# Mutational analysis of a nanobody designed against a PilZ domain protein

The target was a PilZ domain-containing protein from Methylobacterium, and the sequence used may represent a single domain of it.

Target sequence: MQEERRIEPRTDTLKTGRLLIPGKREMFFCLTHNLSARGAKIEVEDPMRVPDEFDLVATEGAAMLRCRVLWRIGTKIGVVFI

The binder was a nanobody (VHH) of 121 residues, numbered sequentially along the chain rather than by an antibody scheme.

Starting design: QVQLQESGGGLVQPGGSLRLSCAASGRTISGYVASWFRQAPGKEREFVAVAPGSGQDNFYADSVQGRFTVSRDDAKNTVYLQMNSLKPEDTAVYYCAIKDARLSTNEYQYWGQGTQVTVSS

The predicted pose of the binder on its target:
């Protein structure tokens, strides 16, 4: 069971995920918002370390999805699954 | 080549509303991420809103969340910004910008010339 978010009252959209950086074998924790079949909004501590394409495990136990960044604003990144 | 032209700016009293339009020509905006930015005198240009398209949710700067709504009509090749509950601090030149959604850069490729919004009593 996923924990509820702590920052803003969004009852079912904040989930812990992981980013895998292709070619570097680095992983980062992230928060996933607004997850859908086509994309997601992701929050990360250091968005400058996230490349323009990366792999995402959007929630614990989920399949890995290839992402392309659509936009970066502050700590938030919008992606589309490719 | 793509050309962007903003319109709909003007003088409005606090609490008022304006609707900005950004008409694109030369190429369809389908497949582009569209955003609005603004620049007040003596300040850096700042992000206002993004309409990514392709079924993705819009996103807003905290300062305008709940007051502004970005939308797009790809058939009309136009991006809109509905601005409600306007405040003096919203006074700025507003720019629309687009980038190819397949390009992952944060740099927007095409920019409009801007439209002035002045909120004053």
């Amino acid at each position: 069971m996923q924990e509820e978010r702590r920052i803003e009252p969004r009852t079912d959209t904040l989930k812990t995920g992981r980013l895998l950086i292709p070619g570097k074998r680095e992983m980062f924790f992230c928060l996933t918002h607004n997850l859908s079949a086509r994309g997601a909004k992701i929050e990360v501590e250091d968005p400058m370390r996230v490349p323009d394409e990366f792999d995402l495990v959007a929630t614990e136990g989920a399949a890995m999805l290839r992402c392309r960044v659509l936009w970066r604003i502050g700590t938030k990144i919008g992606v589309v699954f490719i | 080549q793509v050309q962007l032209q903003e319109s709909g700016g003007g003088l409005v009293q606090p609490g008022g509303s304006l609707r900005l339009s950004c008409a694109a020509s030369g190429r369809t905006i389908s497949g582009y991420v569209a955003s609005w930015f603004r620049q007040a005198p003596g300040k850096e240009r700042e992000f206002v809103a993004v309409a990514p398209g392709s079924g993705q949710d819009n996103f807003y700067a905290d300062s305008v969340q709940g007051r502004f709504t970005v939308s797009r009509d790809d058939a009309k090749n136009t991006v809109y910004l509905q601005m409600n509950s306007l405040k003096p601090e919203d006074t700025a030149v507003y720019y629309c910008a687009i980038k190819d959604a397949r390009l992952s850069t944060n740099e927007y490729q095409y920019w409009g010339q801007g439209t002035q919004v002045t909120v004053s009593s």

The site comprised target strand residues G39, K41, E53, R68, L70, W71, R72, I73, K76, V79 and V80, together with loop residues N34, S36, R38 and D52. It thus combined hydrophobic side chains with charged, mostly basic ones.

All structures and outcomes here were computed, and none was measured in an assay. Each step was compared with the baseline, the best design up to that point.

## 1. G55D and F59L

With G55D and F59L in place, the binder was predicted to underperform the baseline. Both positions lay in CDR2, where G55 had grazed target R38 and F59 had packed against target K41, W71, I73 and K76. The variant had no reliable pose, and this step could not separate the two mutations.

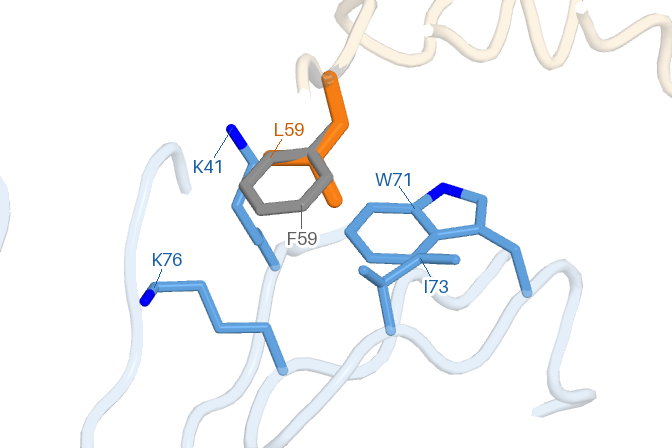
F59L laid onto the earlier pose near target K41, W71, I73 and K76, with the old side chain gray, the new one orange and target residues blue. Only one of the repeated predictions is pictured each time, with dashes for its possible hydrogen bonds; the description keeps to bonds found in a majority of the models.

## 2. S104Y

The binder with S104Y was expected to bind less well than the baseline. S104, in CDR3, had rested against target D52. No dependable pose emerged for the tyrosine variant, so crowding by the much larger ring remained only an inference.

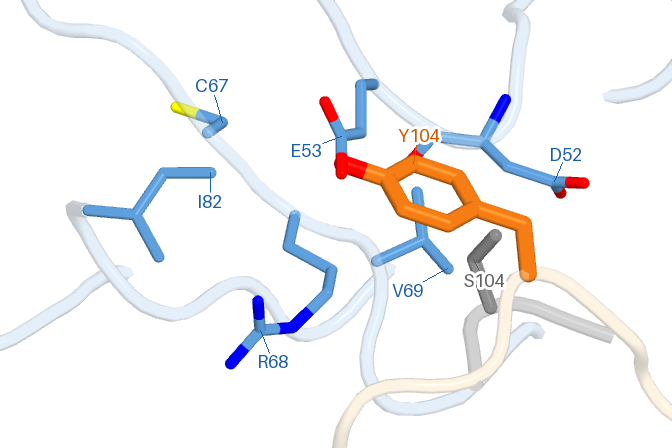
S104Y laid onto the earlier pose near target D52, E53, R68 and V69.

## 3. S104F

For variant S104F, predicted affinity was lower than the baseline's. Phenylalanine replaced the serine beside target D52, and the pose was again uncertain. Both rings gave the same result, which pointed to their bulk rather than to the tyrosine hydroxyl.

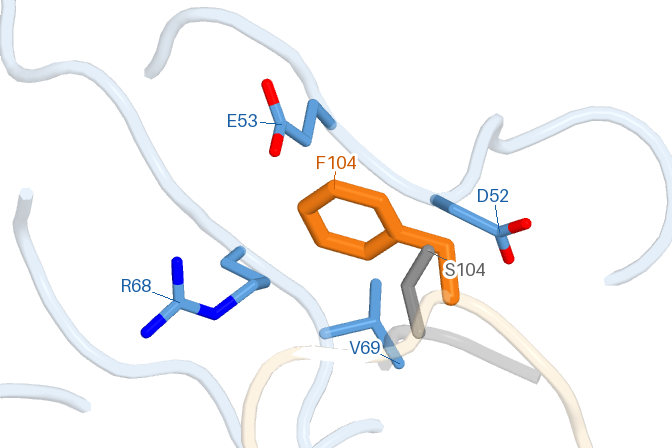
S104F laid onto the earlier pose near target D52, E53, R68 and V69.

## 4. F59L

The computed reading on F59L alone was a probable loss in affinity. The variant could not be placed confidently. Leucine may have covered less of target K41, W71, I73 and K76 than the ring did, while offering no polar interaction in return. Since F59L was harmful by itself, step 1 said little about G55D.

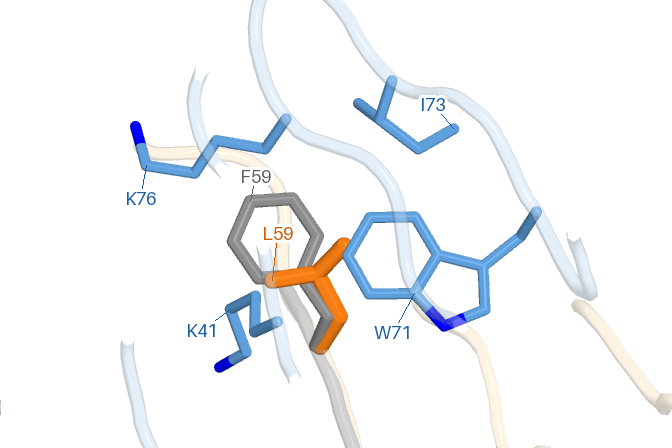
F59L laid onto the earlier pose near target K41, W71, I73 and K76.

## 5. V33I

With V33I in place, modelled binding fell below the baseline. V33, in CDR1, had packed against target L70. Isoleucine kept the hydrophobic character and added just one carbon, yet yielded no trustworthy pose, suggesting little spare room.

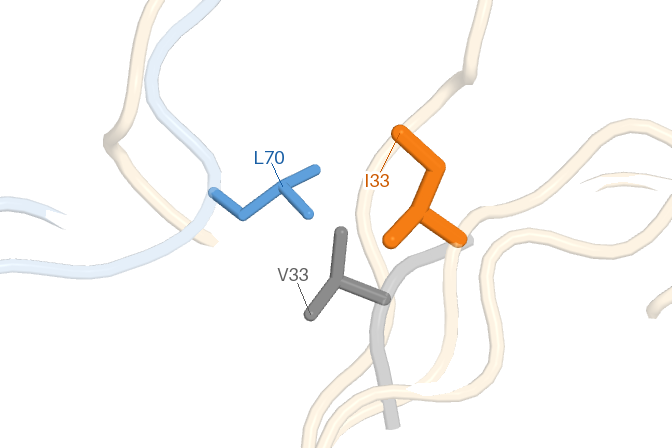
V33I beside target L70.

## 6. V50N

The binder with V50N was predicted to underperform the baseline. V50, in CDR2, had lain against target W71. The variant's pose was unresolved, but a polar amide was plausibly a poorer partner for the indole ring than a compact hydrocarbon.

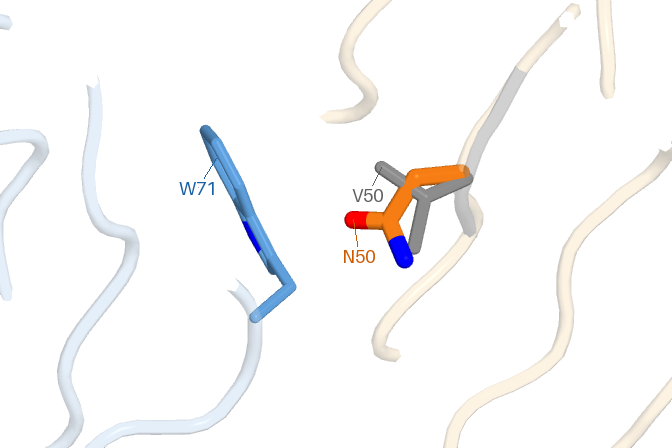
V50N laid onto the earlier pose near target W71.

## 7. V33T

Variant V33T had lower predicted affinity than the baseline and no reliable pose. Threonine resembles valine in shape but would bring a hydroxyl to the contact with target L70. Together with V33I, this suggested that both size and nonpolar character mattered.

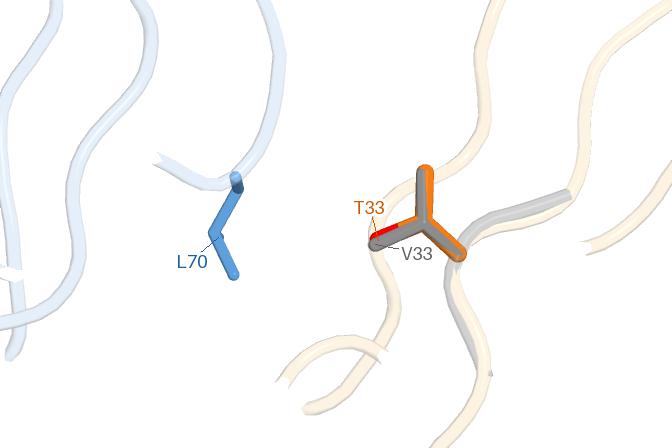
V33T laid onto the earlier pose near target L70.

## 8. V50M

For V50M, the prediction indicated a probable loss in affinity. Methionine is hydrophobic but longer and more flexible than the valine that had contacted target W71, and no convincing pose was found. Taken with V50N, the result implied a preference for a short, branched, nonpolar side chain.

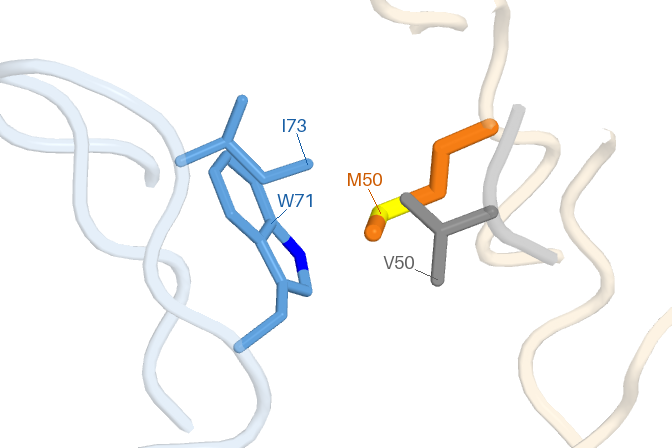
V50M near target W71 and I73.

## 9. S54D

With S54D in place, the binder was predicted to match the baseline. S54, in CDR2, had only brushed target R38, whereas aspartate formed a salt bridge and a backbone hydrogen bond with it. The cost of stripping water from the charges may have offset these bonds. The starting design remained the baseline.

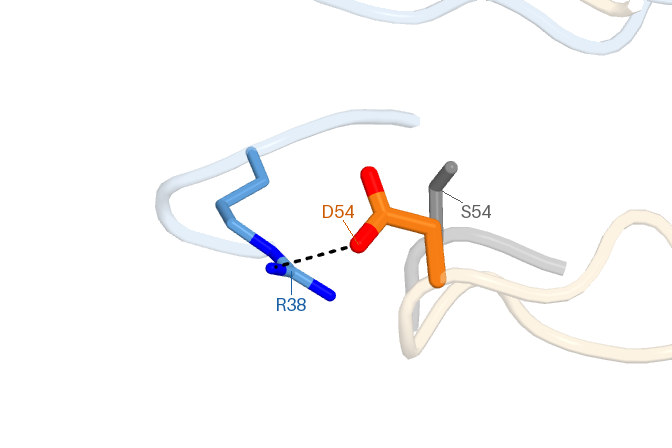
S54D beside target R38.

## 10. F59L and S104L

The binder with F59L and S104L was expected to bind more weakly than the baseline. The mutations replaced the ring over target K41, W71, I73 and K76 and the serine beside target D52, leaving no dependable pose. F59L alone had already been unfavorable, so the effect of S104L was undetermined.

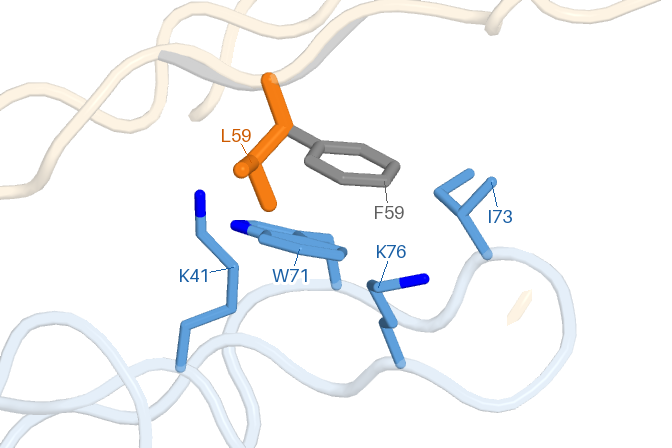
F59L laid onto the earlier pose near target K41, W71, I73 and K76.

## 11. Q56L

For variant Q56L, predicted affinity was higher than the baseline's. Q56, in CDR2, had hydrogen-bonded to the backbone of target R38 and packed against target L70. Leucine instead packed against target R38, G39 and V80, and binder R102 gained a backbone hydrogen bond to target R68. Covering nonpolar surface appeared to be worth more than the glutamine's hydrogen bond. Q56L was carried forward.

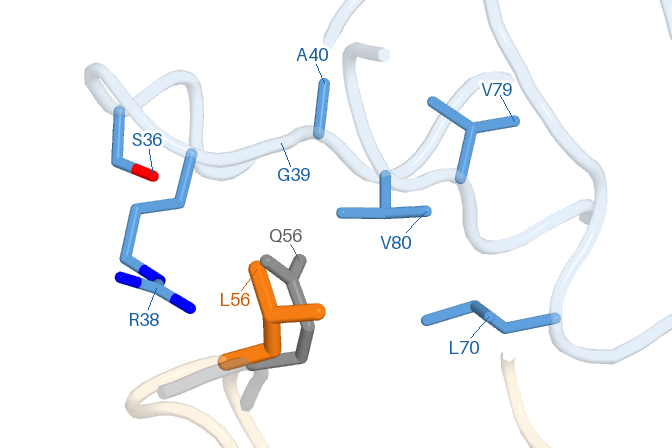
Q56L among target residues including R38, G39, L70 and V80.

## 12. S54A and D57E

The computed reading on S54A with D57E was probably no real difference in affinity. In the current baseline, S54 made a backbone hydrogen bond to target R38, which alanine preserved. Glutamate at CDR2 position 57 likewise kept the aspartate's hydrogen bond and packing with target N34. Binder R102 lost its bond to target R68 without an evident penalty. Neither mutation was retained.

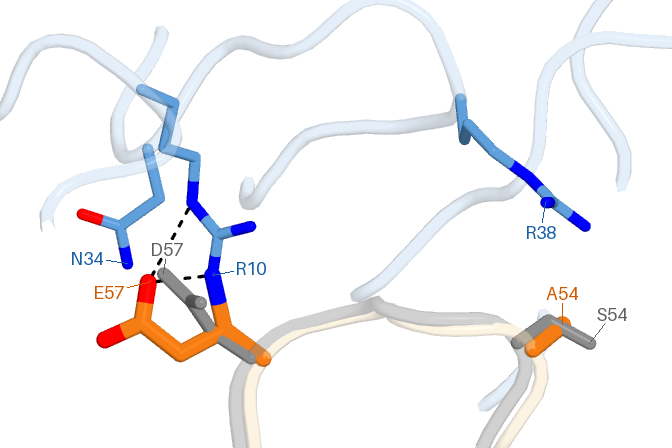
S54A and D57E near target R10, N34 and R38.

## 13. S54L

With S54L in place, the binder was predicted to outperform the baseline. The serine's contact had been the backbone hydrogen bond to target R38. Leucine reached target V80, and binder P52 recovered the packing against target W71 seen at the start. L54 probably extended the hydrophobic contact made by L56, which the shorter alanine and charged aspartate were ill suited to do. S54L joined the baseline.

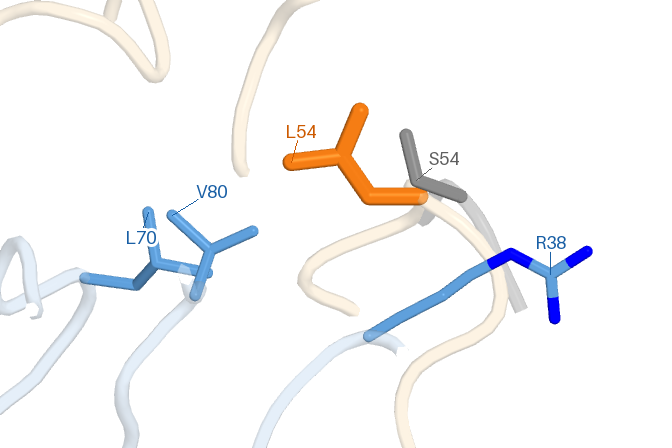
S54L near target R38, L70 and V80.

## 14. G55N

The binder with G55N matched the baseline in modelled affinity. G55 had lain at the margin of target R38, and asparagine made no persistent target contact. The position seemed to contribute little directly, and glycine was kept.

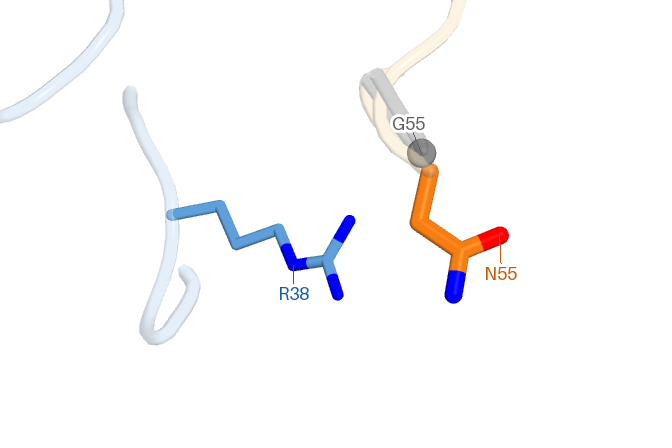
G55N near target R38.

## 15. F59D

Variant F59D had a predicted affinity similar to the baseline's. Aspartate lost the ring's contact with target I73 but still packed against target K41, W71 and K76, and formed salt bridges with both lysines. Binder Y60 gained a backbone hydrogen bond and binder D62 a salt bridge, both to target K76. Binder F47 picked up target R72, while L56 lost target V80.

Charge pairing apparently compensated for lost packing, an option that leucine lacked, although F59L had been tested on an earlier baseline. F59 was retained.

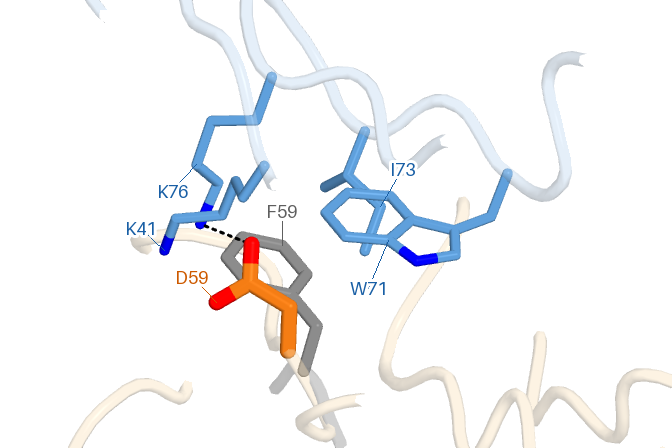
F59D near target K41, W71, I73 and K76.

## 16. L103I and N106K

For L103I with N106K, both in CDR3, the prediction indicated a probable gain in affinity. Position 103 stayed peripheral, grazing target V69 before and target R68 afterward. N106 had by now only slight contact with target W71 and R72, whereas lysine formed a salt bridge with target D52, despite lying near the like charge of target R72. Binder S104 also gained a hydrogen bond to target R68.

The salt bridge was a plausible cause, but neither mutation was tested alone. Both were carried forward.

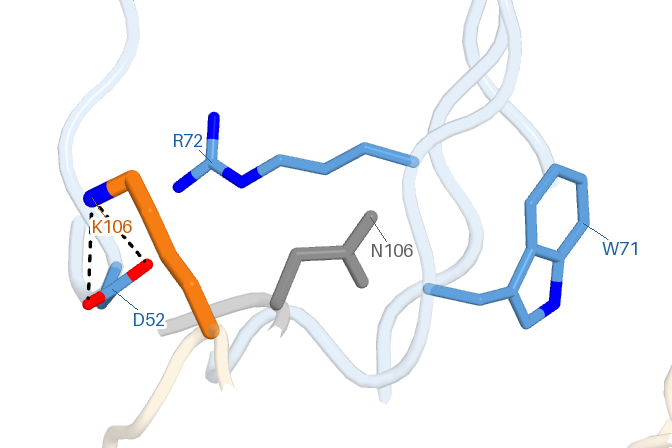
N106K near target D52, W71 and R72.

## 17. S104Y

With S104Y placed in the updated baseline, the binder was predicted to underperform it. S104 now packed against target E53 and hydrogen-bonded to both target E53 and R68. Tyrosine gave up these contacts and lay against target D52. Binder K106 lost its salt bridge to D52 and moved away from target R72, and binder L56 lost target V80. As inferred in steps 2 and 3, a ring seemed too large for this position, and serine was kept.

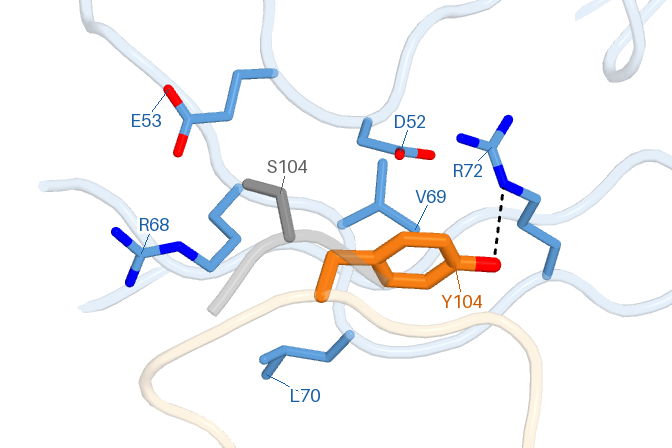
S104Y among target residues including D52, E53, R68 and R72.

## 18. D57F

The binder with D57F was expected to bind about as well as the baseline. Phenylalanine kept the packing against target N34 but could not make the aspartate's hydrogen bond. That bond therefore appeared dispensable, and the baseline was unchanged.

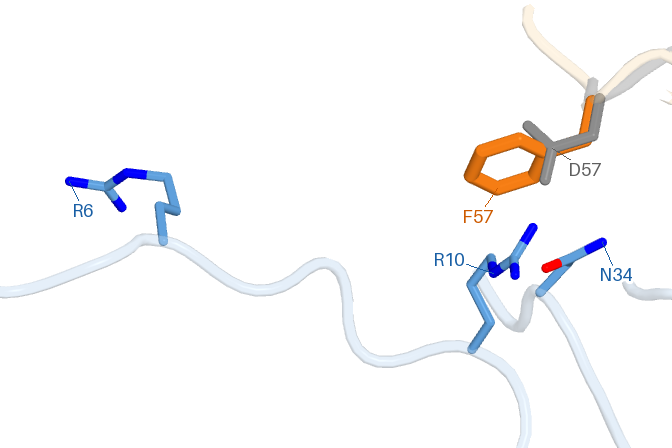
D57F near target R6, R10 and N34.

## 19. A101L and S104D

For the variant with A101L and S104D, predicted affinity was far lower than the baseline's. A101, in CDR3, had only skimmed target R68 and L70, and leucine packed against L70. Aspartate at 104 lost the serine's bonds to target E53 and R68 and held no stable target contact, while binder D57 lost its packing on target N34. Repulsion from target D52 and E53, or displacement of the loop by leucine, could have been responsible, but the two were not separated. Neither mutation was retained.

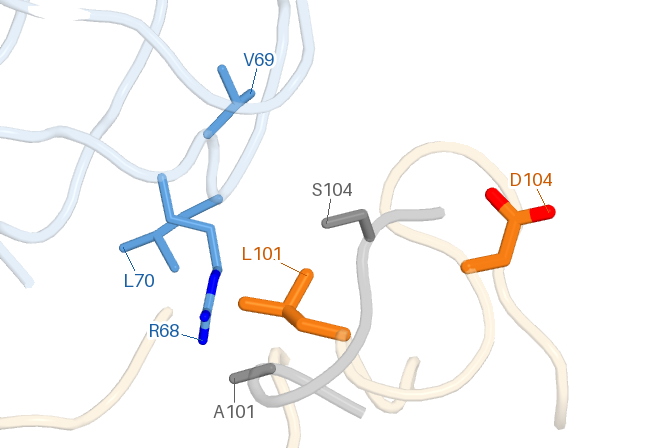
A101L and S104D near target R68, V69 and L70, with the old binder laid onto the new pose.

## Final design and interface requirements

The best design overall came from step 16 and carried S54L, Q56L, L103I and N106K. It was predicted to bind far better than the starting design, with moderate confidence in the modelled interface.

Final design: QVQLQESGGGLVQPGGSLRLSCAASGRTISGYVASWFRQAPGKEREFVAVAPGLGLDNFYADSVQGRFTVSRDDAKNTVYLQMNSLKPEDTAVYYCAIKDARISTKEYQYWGQGTQVTVSS

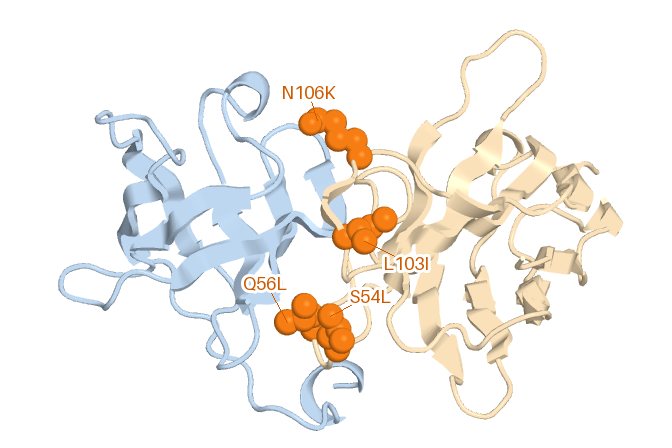
The whole final complex, with the target pale blue, the binder pale orange and side chains that differ from the start as orange spheres.

The predictions favored a closely fitted hydrophobic center, with binder V33 on target L70, V50 and P52 on target W71, and framework F47 on target I73. Valine was preferred at 33 and 50 over both the longer and the more polar alternatives tried. Leucines at binder positions 54 and 56 extended this surface to target V80, and each improved predicted binding when introduced singly. Position 59 was served by either an aromatic ring spanning target K41, W71, I73 and K76 or an aspartate pairing with the lysines.

In CDR3, the predictions favored a small, neutral serine at 104, hydrogen-bonded to target E53 and R68. They also favored a lysine at 106 paired with target D52, though only as tested alongside I103. Binder K99 bonded to the backbone of target L70, and the backbone of R102 to target R68, but neither residue was varied. Binder positions 55 and 57 tolerated the changes made in steps 12, 14 and 18 without benefit.

On these predictions, a binder should avoid leucine at 59, aromatic residues at 104, the combination of A101L with S104D, and even modest departures from valine at 33 and 50.